Interviewer: The site on Flagellar protein D mixes exposed leucines with acidic and basic side chains, so a binder has to cover greasy patches without stranding charged groups. Our binder is a nanobody, and both chains are numbered sequentially.

The target sequence is: MVRLTRLNGKAIVLNALLIESIEETPDTMITLVTGKKIMVLEPVTEVMDTVHRFLQTVGLVGGTVKSLNSEGS

The starting nanobody is: QVQLVESGGGSVQPGESLRLSCQASGRDSSMNLMAWYRQAPGKQRELVARISLGGTTYYGDSAWGRFTISRDNTRNTVYLQMTSLNVEDTAVYYCNGLRVRSYYGNNRYEYWGRGTQVTVSS

Here is the predicted structure of the unmutated complex.
Amino acid sequence: MVRLTRLNGKAIVLNALLIESIEETPDTMITLVTGKKIMVLEPVTEVMDTVHRFLQTVGLVGGTVKSLNSEGS
Amino acid sequence: QVQLVESGGGSVQPGESLRLSCQASGRDSSMNLMAWYRQAPGKQRELVARISLGGTTYYGDSAWGRFTISRDNTRNTVYLQMTSLNVEDTAVYYCNGLRVRSYYGNNRYEYWGRGTQVTVSS
């Protein structure tokens, strides 16, 4: 699960495995595999980094991204 | 530390216009979301308008059709153009800013200005 921020400033928690696409419009739009669209305040690059770290945590992406290992992790 | 400083408030007559400005300054002062709130005497603070970094706007009922929010991201400044002012618009107007980081642990930082008085009287 990843935590992001809606355009009204409220948090949303998404199952990152359900993300189909991420677009800049010019705010960030996330399309879920269900067709649902969610606009978030985080830039596309930050969303991508967050999703990639989640995938590493659950073992779907091998190796450590150039990210915080929480002294970590 | 981020500081939000409002300007442009004052006294006007009904039907006149004012433009409010709020500049965010300090380290890491780029805001993902900026907003204007207002509070009239004896009332709760209410959202007037908000604008995302990408330019997406939302207007509260009190602003509908009369006010325009905009921002200049190179100056970290948000504006509220108010037109057709009436006495019910008399309030302290507050600038609000939200900075988010979704890097592991999601950090959210909210900032408020001191407010600027707008008075509409005949």

How do they meet?

Designer: Every structure and outcome here is computed, with binding judged by a prediction model's rating of the interface rather than by experiment. The binder's CDR1 and CDR2 face target loop residues L7, N8, D27 and L41. Its CDR3 runs across target strand residues R3, T5 and G9 to a helix carrying E46 and R53.

Interviewer: What does N106Y do in the binder's CDR3?

Designer: Predicted binding is stronger, and this becomes the working design. Asparagine rests only against target R3, whereas tyrosine also covers L4 and A11 and hydrogen bonds to T5. Binder Y103 gains contact with target D49 too. A broad ring with a polar tip seems to suit these partly polar strands.

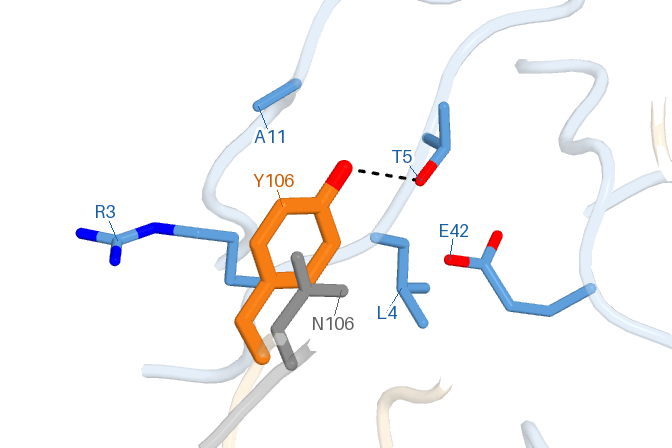
N106Y beside target R3, L4, T5 and A11, with the old side chain gray, the new one orange and target residues blue. Each close-up shows one of several predicted models, with close polar atoms joined by dashes; the text follows the consensus of the predictions, so the two can differ.

Interviewer: How about L33D in CDR1 with V100I, R101I and Y104W in CDR3?

Designer: That variant is far inferior by the score, with no reliable placement on the target. In the working design, binder L33 lies against target L41, and binder V100 against T5 and E42. A charge beside leucine could be costly, but the edits aren't separated.

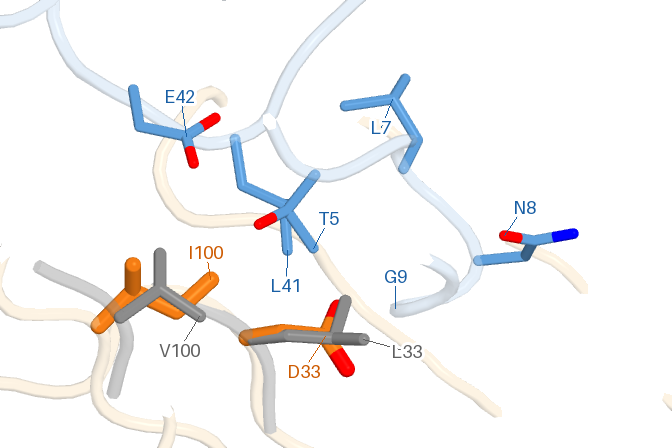
V100I and L33D laid onto the earlier pose, near target T5, L41 and E42.

Interviewer: And N32S and L33I, together with R101S and Y103R?

Designer: The modelled interaction gets much weaker. Both CDR1 replacements still touch target L41. Binder R103 forms a salt bridge with target D49, but loses tyrosine's packing on R53 and its backbone bond to E46, while binder V100 leaves E42. A new charge pair evidently doesn't guarantee a gain.

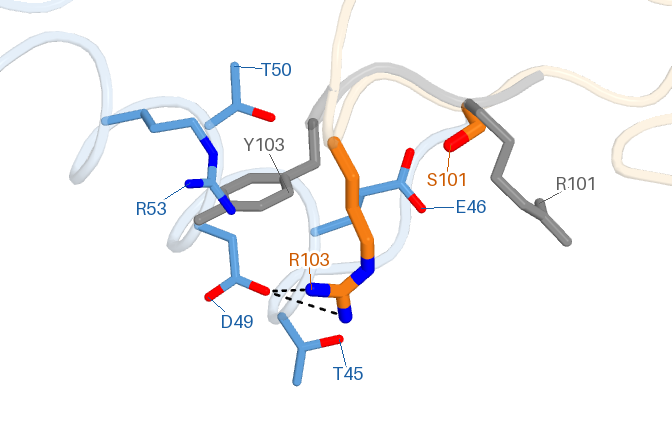
Y103R and R101S near target E46, D49 and R53.

Interviewer: What comes of G55S in CDR2, with R101I and Y106W?

Designer: It is predicted to bind worse. Tryptophan keeps tyrosine's contacts with the target strands, and binder positions 55 and 101 remain marginal. Binder V100 loses target E42, however, and Y103 loses its backbone bond to E46, suggesting that CDR3 sits less well.

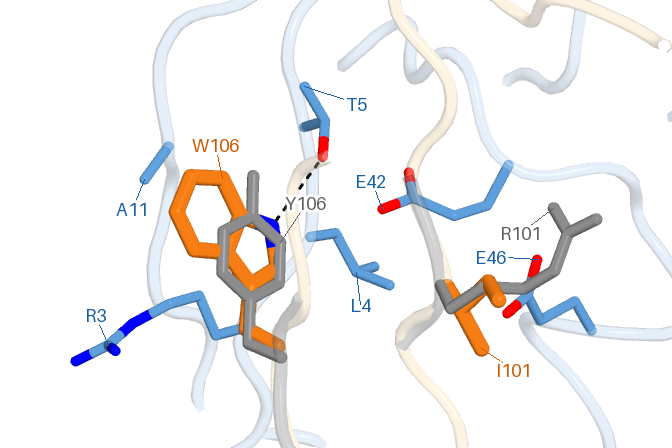
Y106W and R101I with target R3, L4, T5 and E46.

Interviewer: Suppose we combine G54L, L98V, Y104F and R108Y.

Designer: That is computed to be highly unfavorable, and the pose becomes uncertain. The edits disturb binder G54, whose backbone bonds to target D27, and both residues meeting target G9: L98 by packing, R108 by a hydrogen bond to its backbone. Any of these could matter.

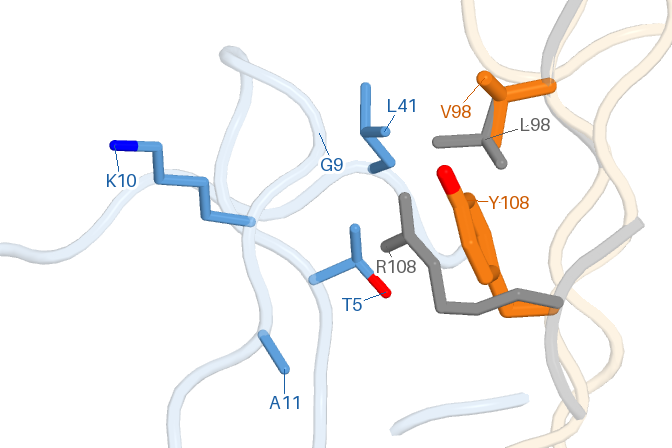
R108Y and L98V laid onto the earlier pose, around target G9.

Interviewer: What about Y104L, Y106V and R108K, all in CDR3?

Designer: Predicted binding is much weaker. Lysine preserves the bond to target G9 and position 104 stays peripheral, but valine reaches only target R3, giving up L4, A11 and T5. Binder L98, S102 and Y103 also lose contacts. Losing the ring is a plausible contributor.

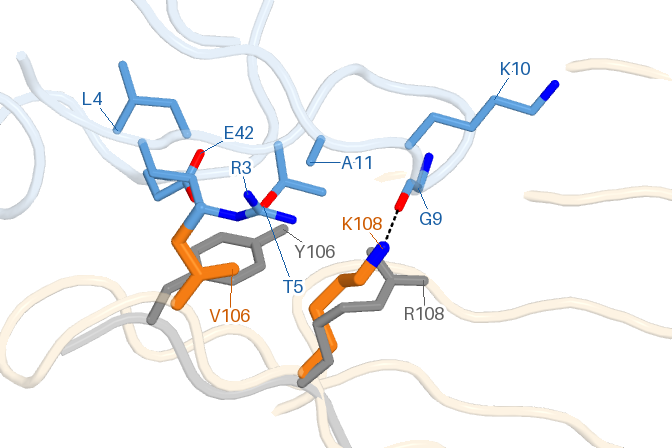
Y106V and R108K by target R3, L4, T5, G9 and A11.

Interviewer: How do R101S, S102A and Y103L fare?

Designer: The variant is superior by the score, so all three join the working design. Binder A102 gives up serine's contacts with target E42, but nestles against T50 and makes backbone bonds to E46 and R53. Binder L103 lies along target E46 and D49, while S101 only grazes E46 and Y106 lets go of A11. Smaller side chains may fit the helix more closely, though no edit earns individual credit.

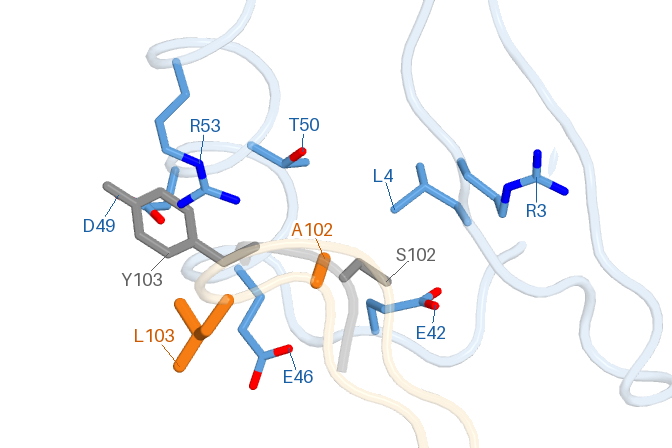
S102A and Y103L against target E46, D49, T50 and R53.

Interviewer: From there, what happens with R50H, T56N, V100Y and G105E?

Designer: It is predicted to bind far worse, and no dependable complex emerges. Binder R50 ordinarily bonds to the backbone of target L7 and touches N8, while binder T56 meets L7 and D27. The replacements may not reproduce that geometry, and tyrosine may crowd valine's spot by target T5 and E42.

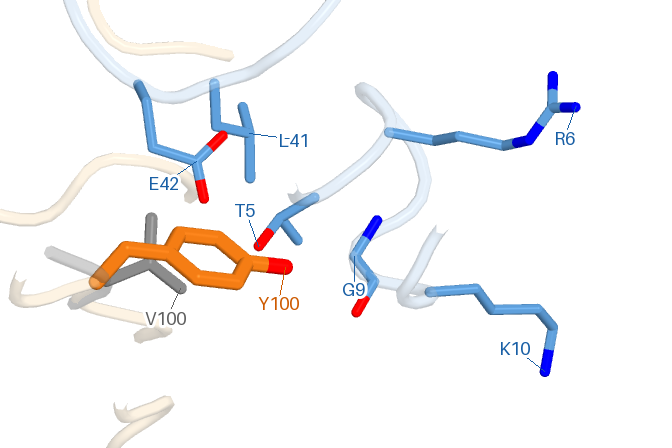
V100Y laid onto the earlier pose, near target T5 and E42.

Interviewer: Take L33I, G54P and Y106R.

Designer: The modelled interaction gets far weaker, leaving no trustworthy pose. Proline lacks the backbone NH that binder G54 can offer target D27, and arginine at 106 would bring a positive charge near target R3. Both explanations are only inferences.

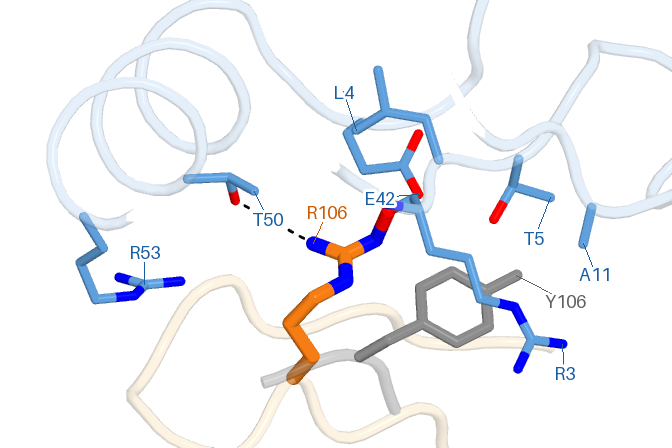
Y106R near target R3, L4 and T5.

Interviewer: And L33Y, G54K, V100I and Y106I?

Designer: These are computed to be very unfavorable, again without a credible docking position. Isoleucine at 106 cannot make tyrosine's side-chain bond to target T5. The other edits add bulk where the binder meets target L41, D27 and E42, so the cause is unresolved.

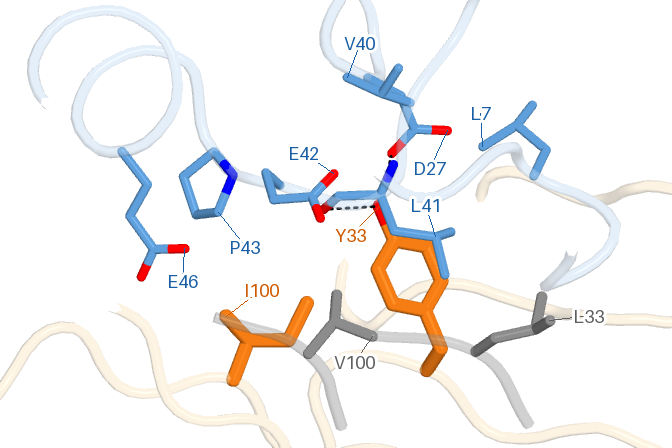
L33Y and V100I near target L7, L41 and E42.

Interviewer: What of G54H, G55R and T56N, plus A102E?

Designer: By the score it is greatly inferior, and the model cannot place it confidently. The CDR2 edits rebuild the turn beside target D27. Glutamate also puts a long acidic chain where binder A102 fits against target T50, close to acidic E46, which could cause crowding or repulsion.

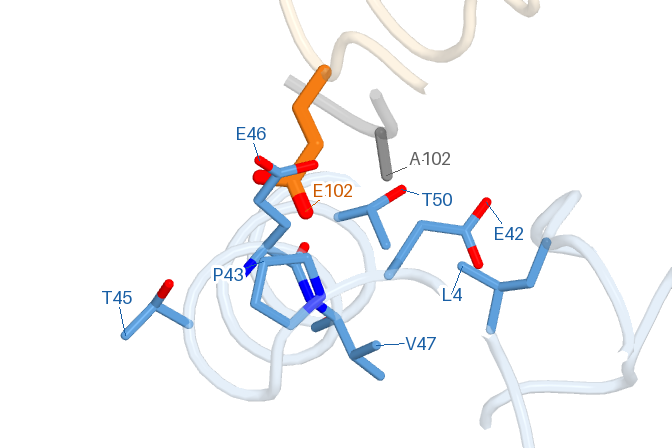
A102E laid onto the earlier pose, near target E42, E46 and T50.

Interviewer: What does S52T do alone in CDR2?

Designer: Predicted binding is essentially unchanged, so the working design stays. Threonine keeps serine's hydrogen bond to target D27 and, with its extra methyl, packs against L7, D27 and L41. Binder N32 and R50 lose their bonds to the target backbone, perhaps cancelling the benefit.

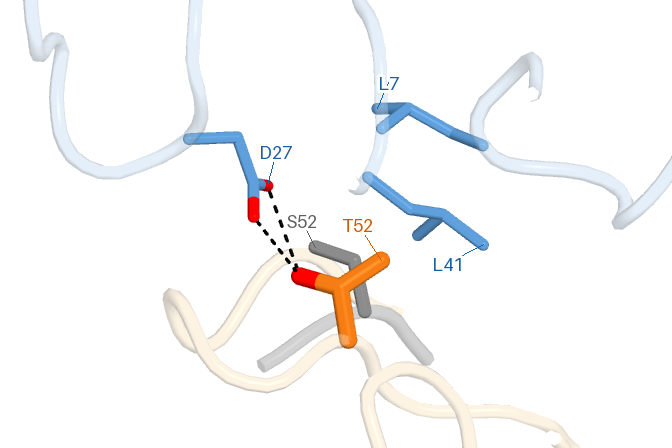
S52T among target L7, D27 and L41.

Interviewer: And L98S alone in CDR3?

Designer: It is predicted to bind much worse, with no convincing pose. Binder L98 covers target G9, where the absence of a side chain leaves backbone exposed. Small, polar serine probably cannot fill that space, although leucine might also support CDR3's shape.

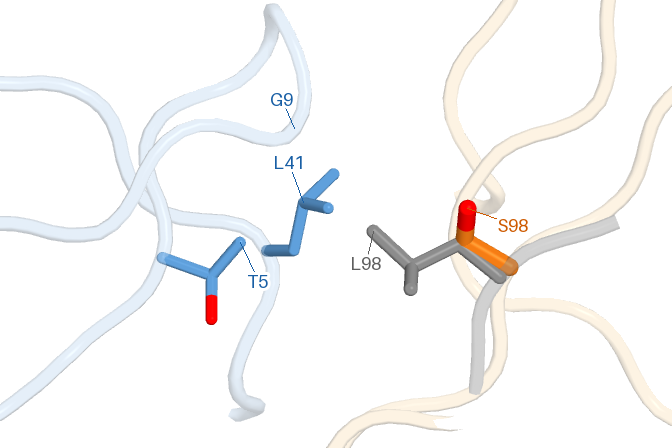
L98S near target T5, G9 and L41.

Interviewer: How does the combination L33F, S52G and L103I behave?

Designer: Predicted binding is far weaker, and the nanobody shifts. Phenylalanine reaches target L7 as well as L41, but glycine loses the bond to D27, and isoleucine no longer holds E46 or D49. Binder L47 and L53 pick up target loop contacts while N32 and R50 lose some, apparently a poor exchange.

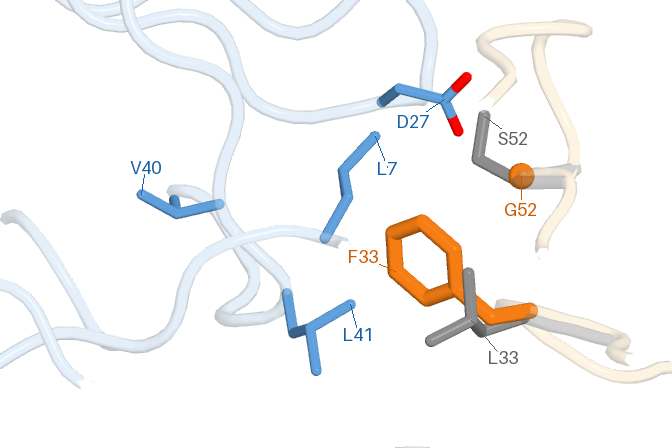
L33F and S52G near target L7, D27 and L41, with the old binder laid onto the new pose.

Interviewer: What about just G54A?

Designer: The modelled interaction stays about level, and the edit isn't adopted. Alanine trades glycine's backbone bond to target D27 for packing on P26 and D27, while binder N32 loses its bond to L41. So that glycine bond appears dispensable.

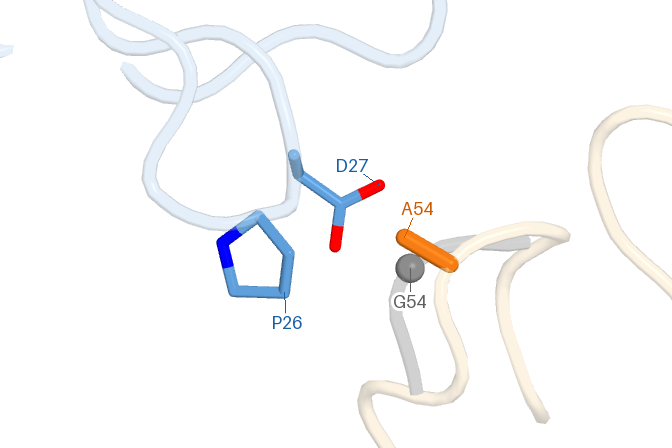
G54A beside target P26 and D27.

Interviewer: Consider S52P with Y106E and R108E.

Designer: The set is computed to be strongly unfavorable. Proline touches target L7 and D27 but has no hydroxyl to bond with. Both glutamates merely skim the target strands, losing the bonds to T5 and G9. Even with target R3 nearby, opposite charge doesn't appear to replace a close fit.

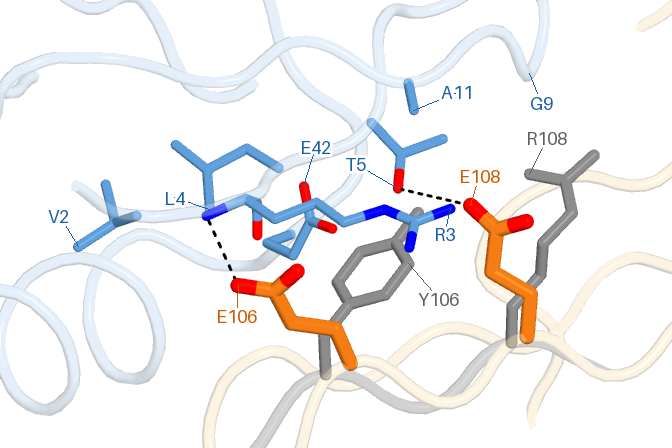
Y106E and R108E near target R3, T5 and G9.

Interviewer: And G54D, G55T and V100L?

Designer: That variant is far inferior by the score, and its placement is unreliable. Aspartate at binder position 54 would face target D27, inviting repulsion. Threonine could strain the turn, and leucine may fit differently from valine against target T5 and E42.

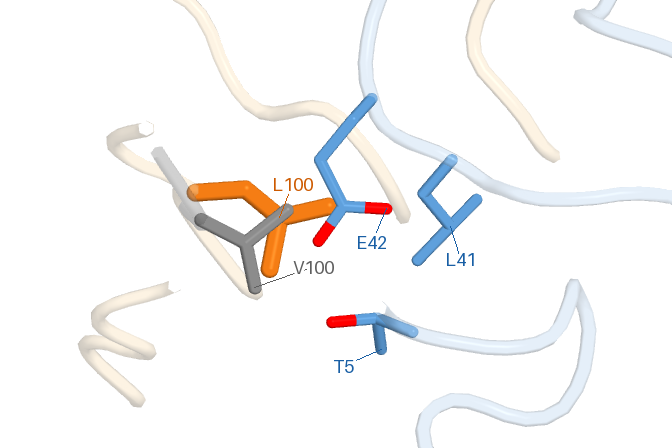
V100L laid onto the earlier pose, by target T5, L41 and E42.

Interviewer: What does T56S change?

Designer: Predicted binding is about the same, and the working design keeps threonine. Serine retains the hydrogen bond to target D27 but loses contact with L7, suggesting that the methyl group contributes little.

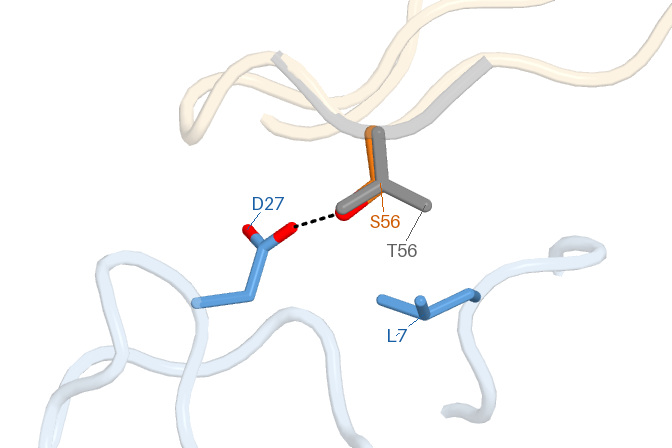
T56S with target L7 and D27.

Interviewer: How about S52T, L53R and G54A, with N107S?

Designer: This variant is predicted to bind better and becomes the working design. Binder T52 keeps the bond to target D27 and adds packing on L7, D27 and L41, while A54 rests on P26 and D27. Binder N32 loses its bond to L41, and T56 leaves L7. The binder's new R53 and S107 make no lasting contact. Since S52T and G54A are each neutral alone, they may cooperate, or the other edits may act indirectly; the contacts don't settle it.

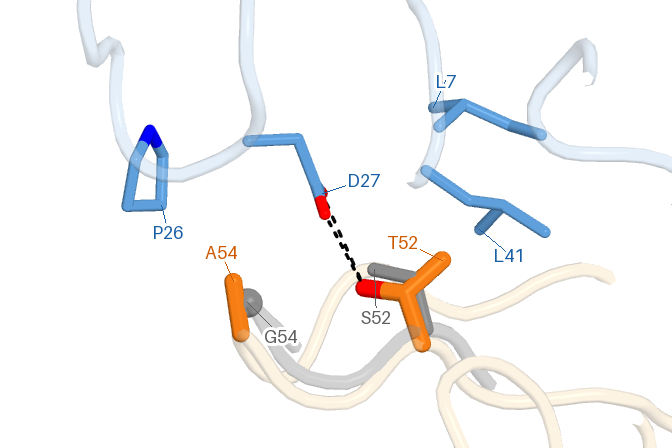
S52T and G54A with target L7, P26, D27 and L41.

Interviewer: Which design is best overall?

Designer: That one, carrying S52T, L53R, G54A, R101S, S102A, Y103L, N106Y and N107S. Its predicted binding is much stronger than the starting nanobody's, though confidence in the interface is only moderate.

Its sequence is: QVQLVESGGGSVQPGESLRLSCQASGRDSSMNLMAWYRQAPGKQRELVARITRAGTTYYGDSAWGRFTISRDNTRNTVYLQMTSLNVEDTAVYYCNGLRVSALYGYSRYEYWGRGTQVTVSS

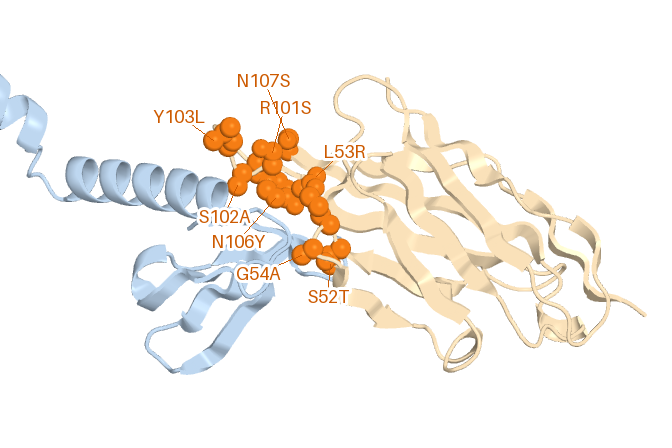
The whole final complex, with the target pale blue, the binder pale orange and side chains that differ from the start as orange spheres.

Interviewer: What does this target want from a binder?

Designer: On the target strands, the predictions favor tyrosine at binder position 106, covering R3 and L4 and bonding to T5. They favor leucine at 98 over target G9, with binder R108 bonding to that residue's backbone. Those tyrosine and leucine preferences have the clearest support, because each is tested by a single edit.

Around target D27, the favored arrangement has small hydroxyl side chains at binder positions 52 and 56, and glycine or alanine at 54. Binder L33 stays against target L41, and V100 against T5 and E42. Along the target helix, serine, alanine and leucine at 101 to 103 are favored as a group.

The predictions argue against swapping leucine 98 for a small polar residue. More tentatively, since these edits come in combinations, they discourage losing the ring at 106, putting bulk or proline at 54, and adding acidic residues beside the target's acids or in place of close packing.